Designing a minibinder against an actinomycete GNAT family N-acetyltransferase

A surface that mixes charged and oily groups poses a chemical problem: a binder must cover the nonpolar parts without leaving charges cut off from both water and a partner. This site on a GNAT family N-acetyltransferase from Actinomycetes is such a surface, with acidic, basic and aromatic side chains around a glycine-rich turn. All structures and binding outcomes described here were computed, and none was measured.

The target sequence was: MAYDLRAVIADGELLRGVVAELAAARLASIGQGLSLMPVTDELFDSVADGGGVGTLGFWGLPGGFEENLAAWSADGPVAYVEAEYFGGVGEQRAAVWNGGRIVLGPLHVEEGEPFPSGGSPISQALRRLGVVASAGEDEFAAVGLDRHRHSEAWIA

The starting binder, 85 residues long, was: MELTPLEKEKIERKERLRVQFRKFLEKLVEAIKNGEDVNKEEFMKPFLPAARKDVKQVAKEAKQYLAEGINPIPELMKAADEELN

Computed backbone of the complex, before any changes:
Amino acid sequence: MAYDLRAVIADGELLRGVVAELAAARLASIGQGLSLMPVTDELFDSVADGGGVGTLGFWGLPGGFEENLAAWSADGPVAYVEAEYFGGVGEQRAAVWNGGRIVLGPLHVEEGEPFPSGGSPISQALRRLGVVASAGEDEFAAVGLDRHRHSEAWIA
Amino acid sequence: MELTPLEKEKIERKERLRVQFRKFLEKLVEAIKNGEDVNKEEFMKPFLPAARKDVKQVAKEAKQYLAEGINPIPELMKAADEELN
Repeated sequence: MAYDLRAVIADGELLRGVVAELAAARLASIGQGLSLMPVTDELFDSVADGGGVGTLGFWGLPGGFEENLAAWSADGPVAYVEAEYFGGVGEQRAAVWNGGRIVLGPLHVEEGEPFPSGGSPISQALRRLGVVASAGEDEFAAVGLDRHRHSEAWIA
Repeated sequence: MELTPLEKEKIERKERLRVQFRKFLEKLVEAIKNGEDVNKEEFMKPFLPAARKDVKQVAKEAKQYLAEGINPIPELMKAADEELN
């Protein structure tokens, strides 16, 4: 029961403009006007400086991609998120850029660590993007991030 | 042929998940043996709401193995290795 996600999440209109400039990029709609751009192996290979990984504590952020995220955030907040779980157990990381700067994170929660008072890293990022969750759910569920279990499944 | 940095990260992440899942299984089995109700909010609170269905499924399988007199941990780790590879 694996779940893996490496993705850029932002307003759908903002991301429509982004994917127009990136031939390897694809876009999927999620809830509340947001869209998801998975960082597939194809996208990673097309944008990563020197094929590098692991900036800002992320395991799969393409090298140099944080500059793209910052630039895209001139038009509104842009999140980069990572989640990796098996059997409901795993880790999350998230950061949000706005106006060319990091405005949230980078945040990280490992298995066995309590969630911060503001929620999981991904819930906090989604809240910065304007997501509203109903009682009894978090922002992850509210936008339907459980609809697919692997990054590439979103654009299949 | 040499692994790319991304391929290295994928291998390392899978091993980290294996370690995390094993640690979780140890806590889960101990909780079940101590008579805790692992389906209650108190046990489920640390998990994402969307992930709780998976946690409940793992707990159900662990209880089934224990009822059969089988140590759940090796069996569930074998299943995890098959899915993660």

The binder met the target through helices 1, 3 and 4 and the loop before helix 3. Each step mutated the best design so far, called the parent.

The first step, F47S/A80M, looked like an improvement in the predictions. Binder loop residue F47 had only grazed the target's G88, V89 and F115, and serine remained just as peripheral. In helix 4, M80 lay against target F86, as alanine had. The longer side chain may have covered that ring better, but neither mutation was tested alone. The double mutant became the parent.

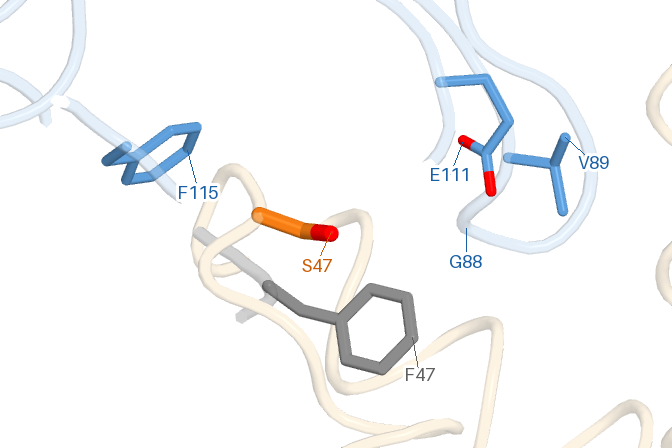
F47S near target G88, V89 and F115, with the old side chain gray, the new one orange and target residues blue. Here and below, any dashes link polar atoms that lie close in one sampled model; the discussion ignores those that don't recur across predictions.

With F21K/D54E, the predicted interface was far worse than the parent's. Binder F21 had rested on target F86 and V89, while binder D54 formed a salt bridge with target R149. The mutant could not be placed reliably, so its contacts were unknown. Putting a charge against a nonpolar patch was a plausible cause, although the longer acid may also have mattered.

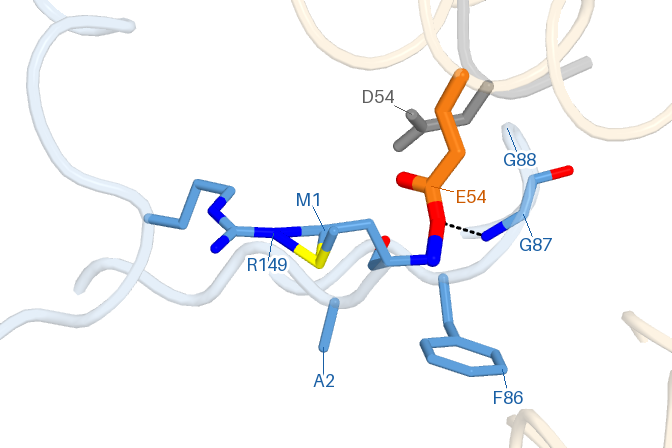
D54E with target M1, F86, G87 and R149.

The P5T/K45L variant was predicted to engage the target less strongly than the parent. Near the start of helix 1, proline had touched target G51, whereas threonine touched G52 and V53. Binder position 45, in helix 2, made no steady contact in either form. These contacts did not explain the decline.

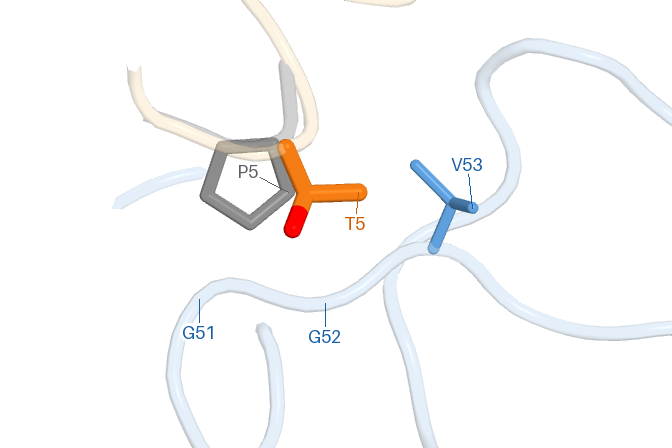
P5T beside target G51, G52 and V53.

R13G/E83R looked like a setback for modelled binding. Binder R13 had lain against target W59 and paired with E84 and E91, and glycine kept none of this. Binder E83 had hydrogen-bonded to the backbone of target M1 and A2, whereas arginine retained only the contact with F86. Either loss could have hurt, and glycine also tends to destabilize helices.

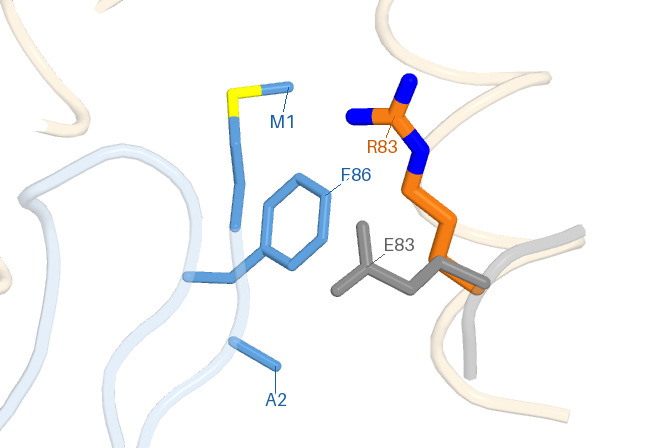
E83R with target M1, A2 and F86.

For E9W/Q20M, the computed interface was poorer than the parent's. The tryptophan in helix 1 reached beyond target W59 to R6, V53 and G60. Methionine, however, lost glutamine's hydrogen bond to target E91, and binder R13 lost its salt bridge to the same acid. Broader packing apparently did not compensate for those polar partners.

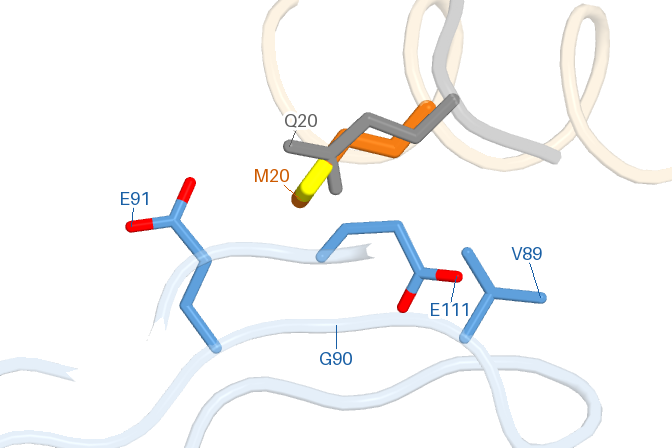
Q20M near target G90, E91 and E111.

The F24W/P46Y variant was expected to bind far less strongly than the parent. Binder W24 kept a contact with target V89 and added G88, while loop residue 46 exchanged target F115 for G112, E113 and P114. Meanwhile, binder A51 and V55 left target G88, and binder Q20 lost its hydrogen bond. The larger rings may have nudged the binder out of its seat.

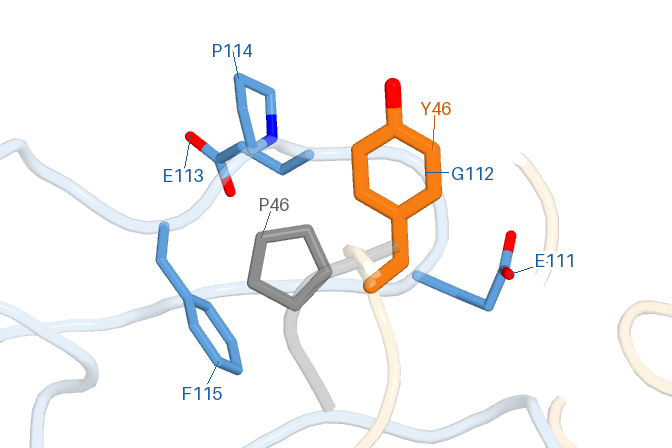
P46Y alongside the target segment from E111 to F115.

L6T/R13Y looked like a large step backward in the predictions. Binder T6 still touched target F44, as leucine had. Binder Y13 rested against target W59 and E84 but could not reproduce arginine's salt bridges to E84 and E91. This suggested that the acids needed a positive partner, although threonine's smaller nonpolar surface may have contributed.

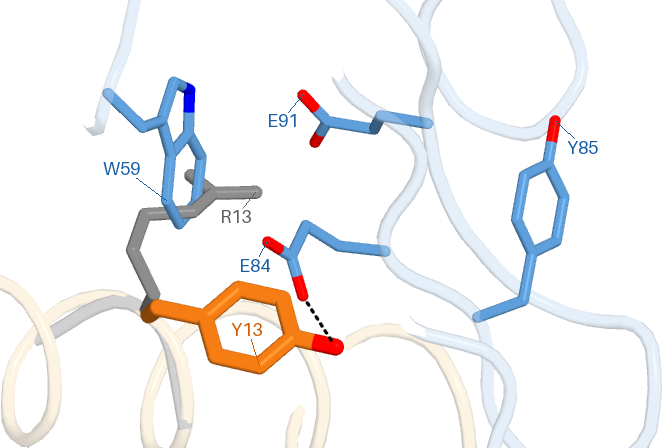
R13Y among target W59, E84, Y85 and E91.

With Q20R/A51H, the predicted interface was better than the parent's. Where glutamine had hydrogen-bonded to target E91, binder R20 formed salts bridges with both E84 and E91, and binder R13 gave up its own bridges to them. In helix 3, A51 had touched target G88, whereas histidine reached the rings of Y3 and Y85. Either better-placed charge or aromatic packing could have supplied the gain. Both mutations were carried forward.

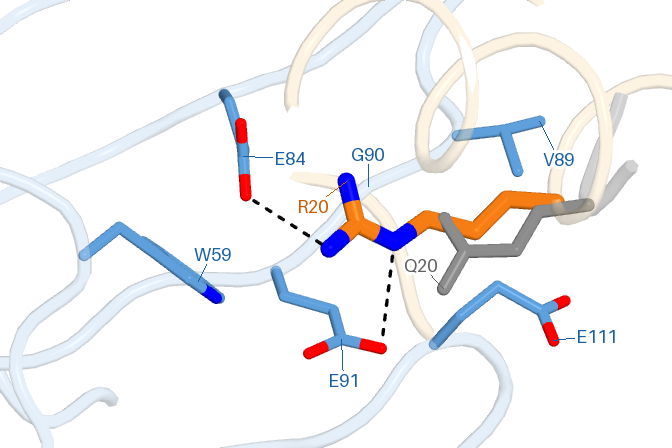
Q20R with target E84, G90, E91 and E111.

The K10Y/R16F/R20N variant was predicted to hold the target less tightly than this new parent. It stripped positive charge from helix 1, where K10 had paired with target D41, R16 with target E84, and R20 with target E84 and E91. Tyrosine found no steady partner, phenylalanine only brushed target E91, and asparagine retained just target E111. A new bridge from binder K14 to target E84 seemed insufficient compensation.

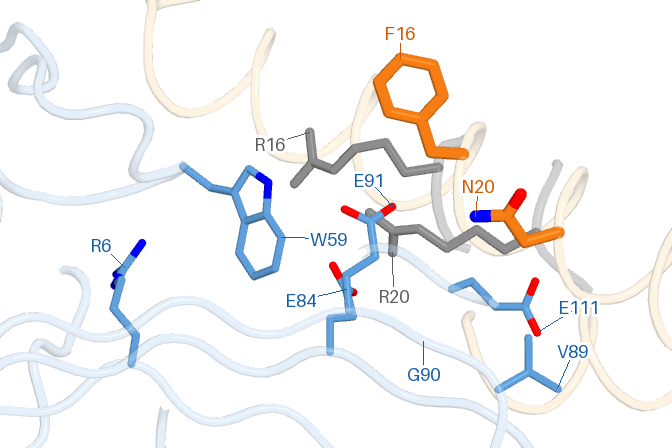
R20N and R16F near target W59, E84, E91 and E111.

L48P/A50E looked like a wash for modelled binding, and the parent was retained. Proline preserved the binder loop's contacts with target Y85 and F115, though not F140. Binder E50 stayed against target F140, as alanine had, but brought a negative charge near target D138. This part of the interface appeared tolerant, unless opposing effects had cancelled.

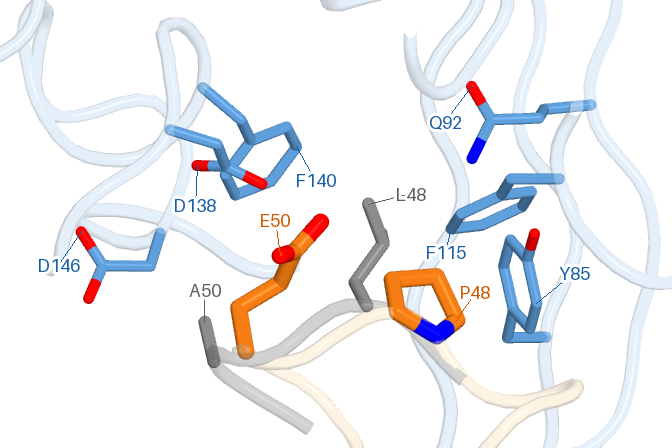
L48P and A50E with target Y85, F115, D138 and F140.

For P5G/K45L, the computed interface fell below the parent's. Glycine loosened the contact that binder P5 had made with target G51, while binder L45 settled against target P114, which lysine had only skimmed. Both steps containing K45L had fared worse, but both also removed P5, so the cause remained unresolved.

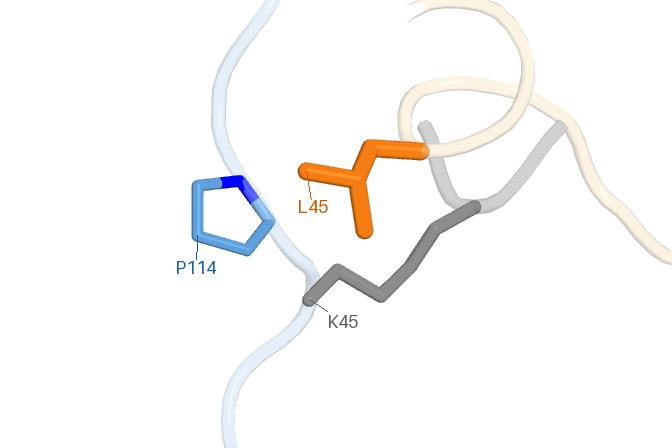
K45L beside target P114.

The R20F/M80K variant was predicted to engage the target far more weakly than the parent. Binder F20 lay against target V89, E111 and G112, abandoning the salt bridges to E84 and E91. Binder K80 still met target F86, but with a charged side chain in place of a nonpolar one. Each mutation plausibly mismatched its patch.

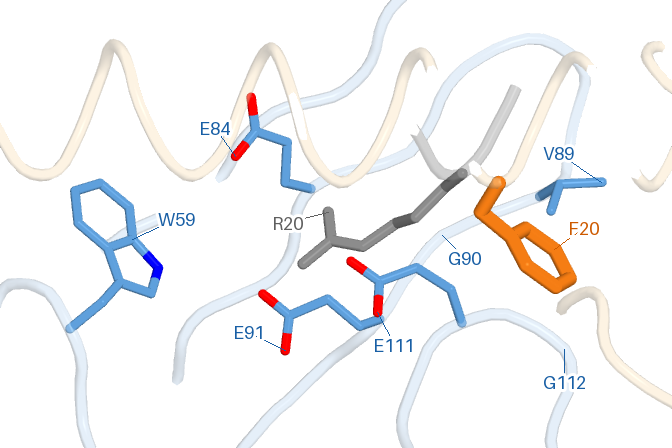
R20F among target E84, V89, E91, E111 and G112.

S47Q/M80N/E83Y looked like a major loss in predicted binding. Binder Q47 added a hydrogen bond to the backbone of target G88, but binder Y83 lost those that glutamate had made to target M1 and A2. Binder N80 offered target F86 a shorter, more polar neighbor than methionine. The changes in helix 4 probably outweighed any benefit in the loop.

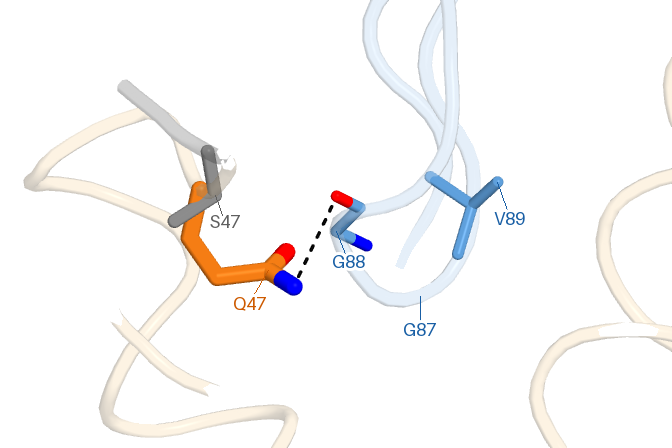
S47Q next to target G87, G88 and V89.

With R20Y/L48S/V58L, the modelled interface was much worse than the parent's. Like phenylalanine, tyrosine at binder position 20 met target V89, E111 and G112 and formed no salt bridges. Binder S48 kept target F115 but lost Y85 and F140, while binder L58 touched target M1 as valine had. Lost charge pairing was again a likely cause, perhaps compounded by thinner loop packing.

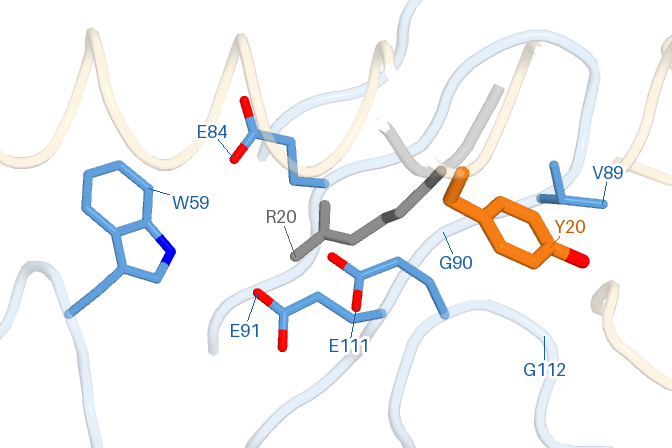
R20Y with target E84, V89, E91, E111 and G112.

The R13Q/S47F/A50E variant was predicted to engage the target more strongly than the parent, and it was kept. Binder R13, having ceded its salt bridges to R20, had been sitting near the like charge of target R6. Glutamine removed that repulsion and hydrogen-bonded to target E84. The restored binder F47 only grazed target G88 and V89, and binder E50 again lay on target F140 near D138. R13Q was therefore the most plausible contributor, although it was not isolated.

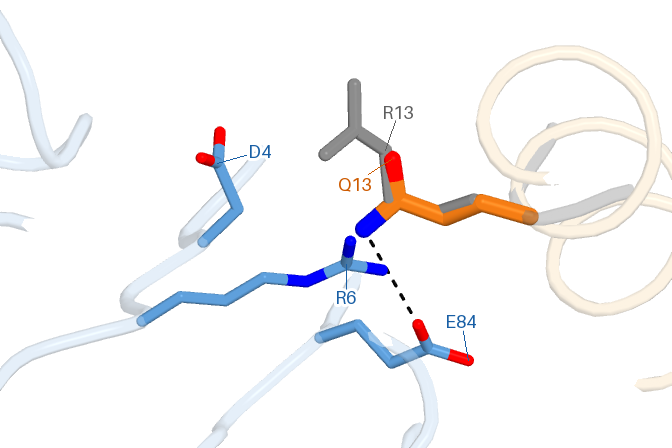
R13Q near target D4, R6 and E84.

This variant was the best overall, with a confidently modelled interface and far better predicted binding than the starting design. Its net mutations were R13Q/Q20R/A50E/A51H/A80M, and its sequence was: MELTPLEKEKIEQKERLRVRFRKFLEKLVEAIKNGEDVNKEEFMKPFLPEHRKDVKQVAKEAKQYLAEGINPIPELMKAMDEELN

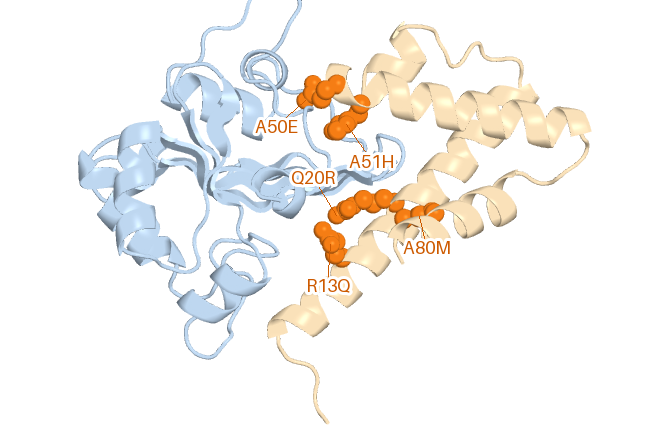
The whole final complex, with the target pale blue, the binder pale orange and side chains that differ from the start as orange spheres.

The predictions favored a binder that paired the target's acids from helix 1: arginine at position 20 for target E84 and E91, supported by arginine at 16 for E84 and lysine at 10 for D41. Once R20 was present, a neutral hydrogen-bonding residue suited binder position 13, near target R6. Elsewhere, the best design kept acids at binder positions 54 and 83, facing target R149 and the N-terminal backbone respectively.

The favored packing placed nonpolar binder residues F21, M80 and L84 around target F86, binder F24 on target V89, and binder L17, L48 and H51 against target Y85. Binder positions 47 and 50 appeared more permissive. Because mutations came in groups, the warnings remained inferences, but the predictions argued against aromatic residues at binder position 20, charged or polar residues at 21 or 80, loss of the acid at 83, larger rings at both 24 and 46, and replacing P5 together with K45.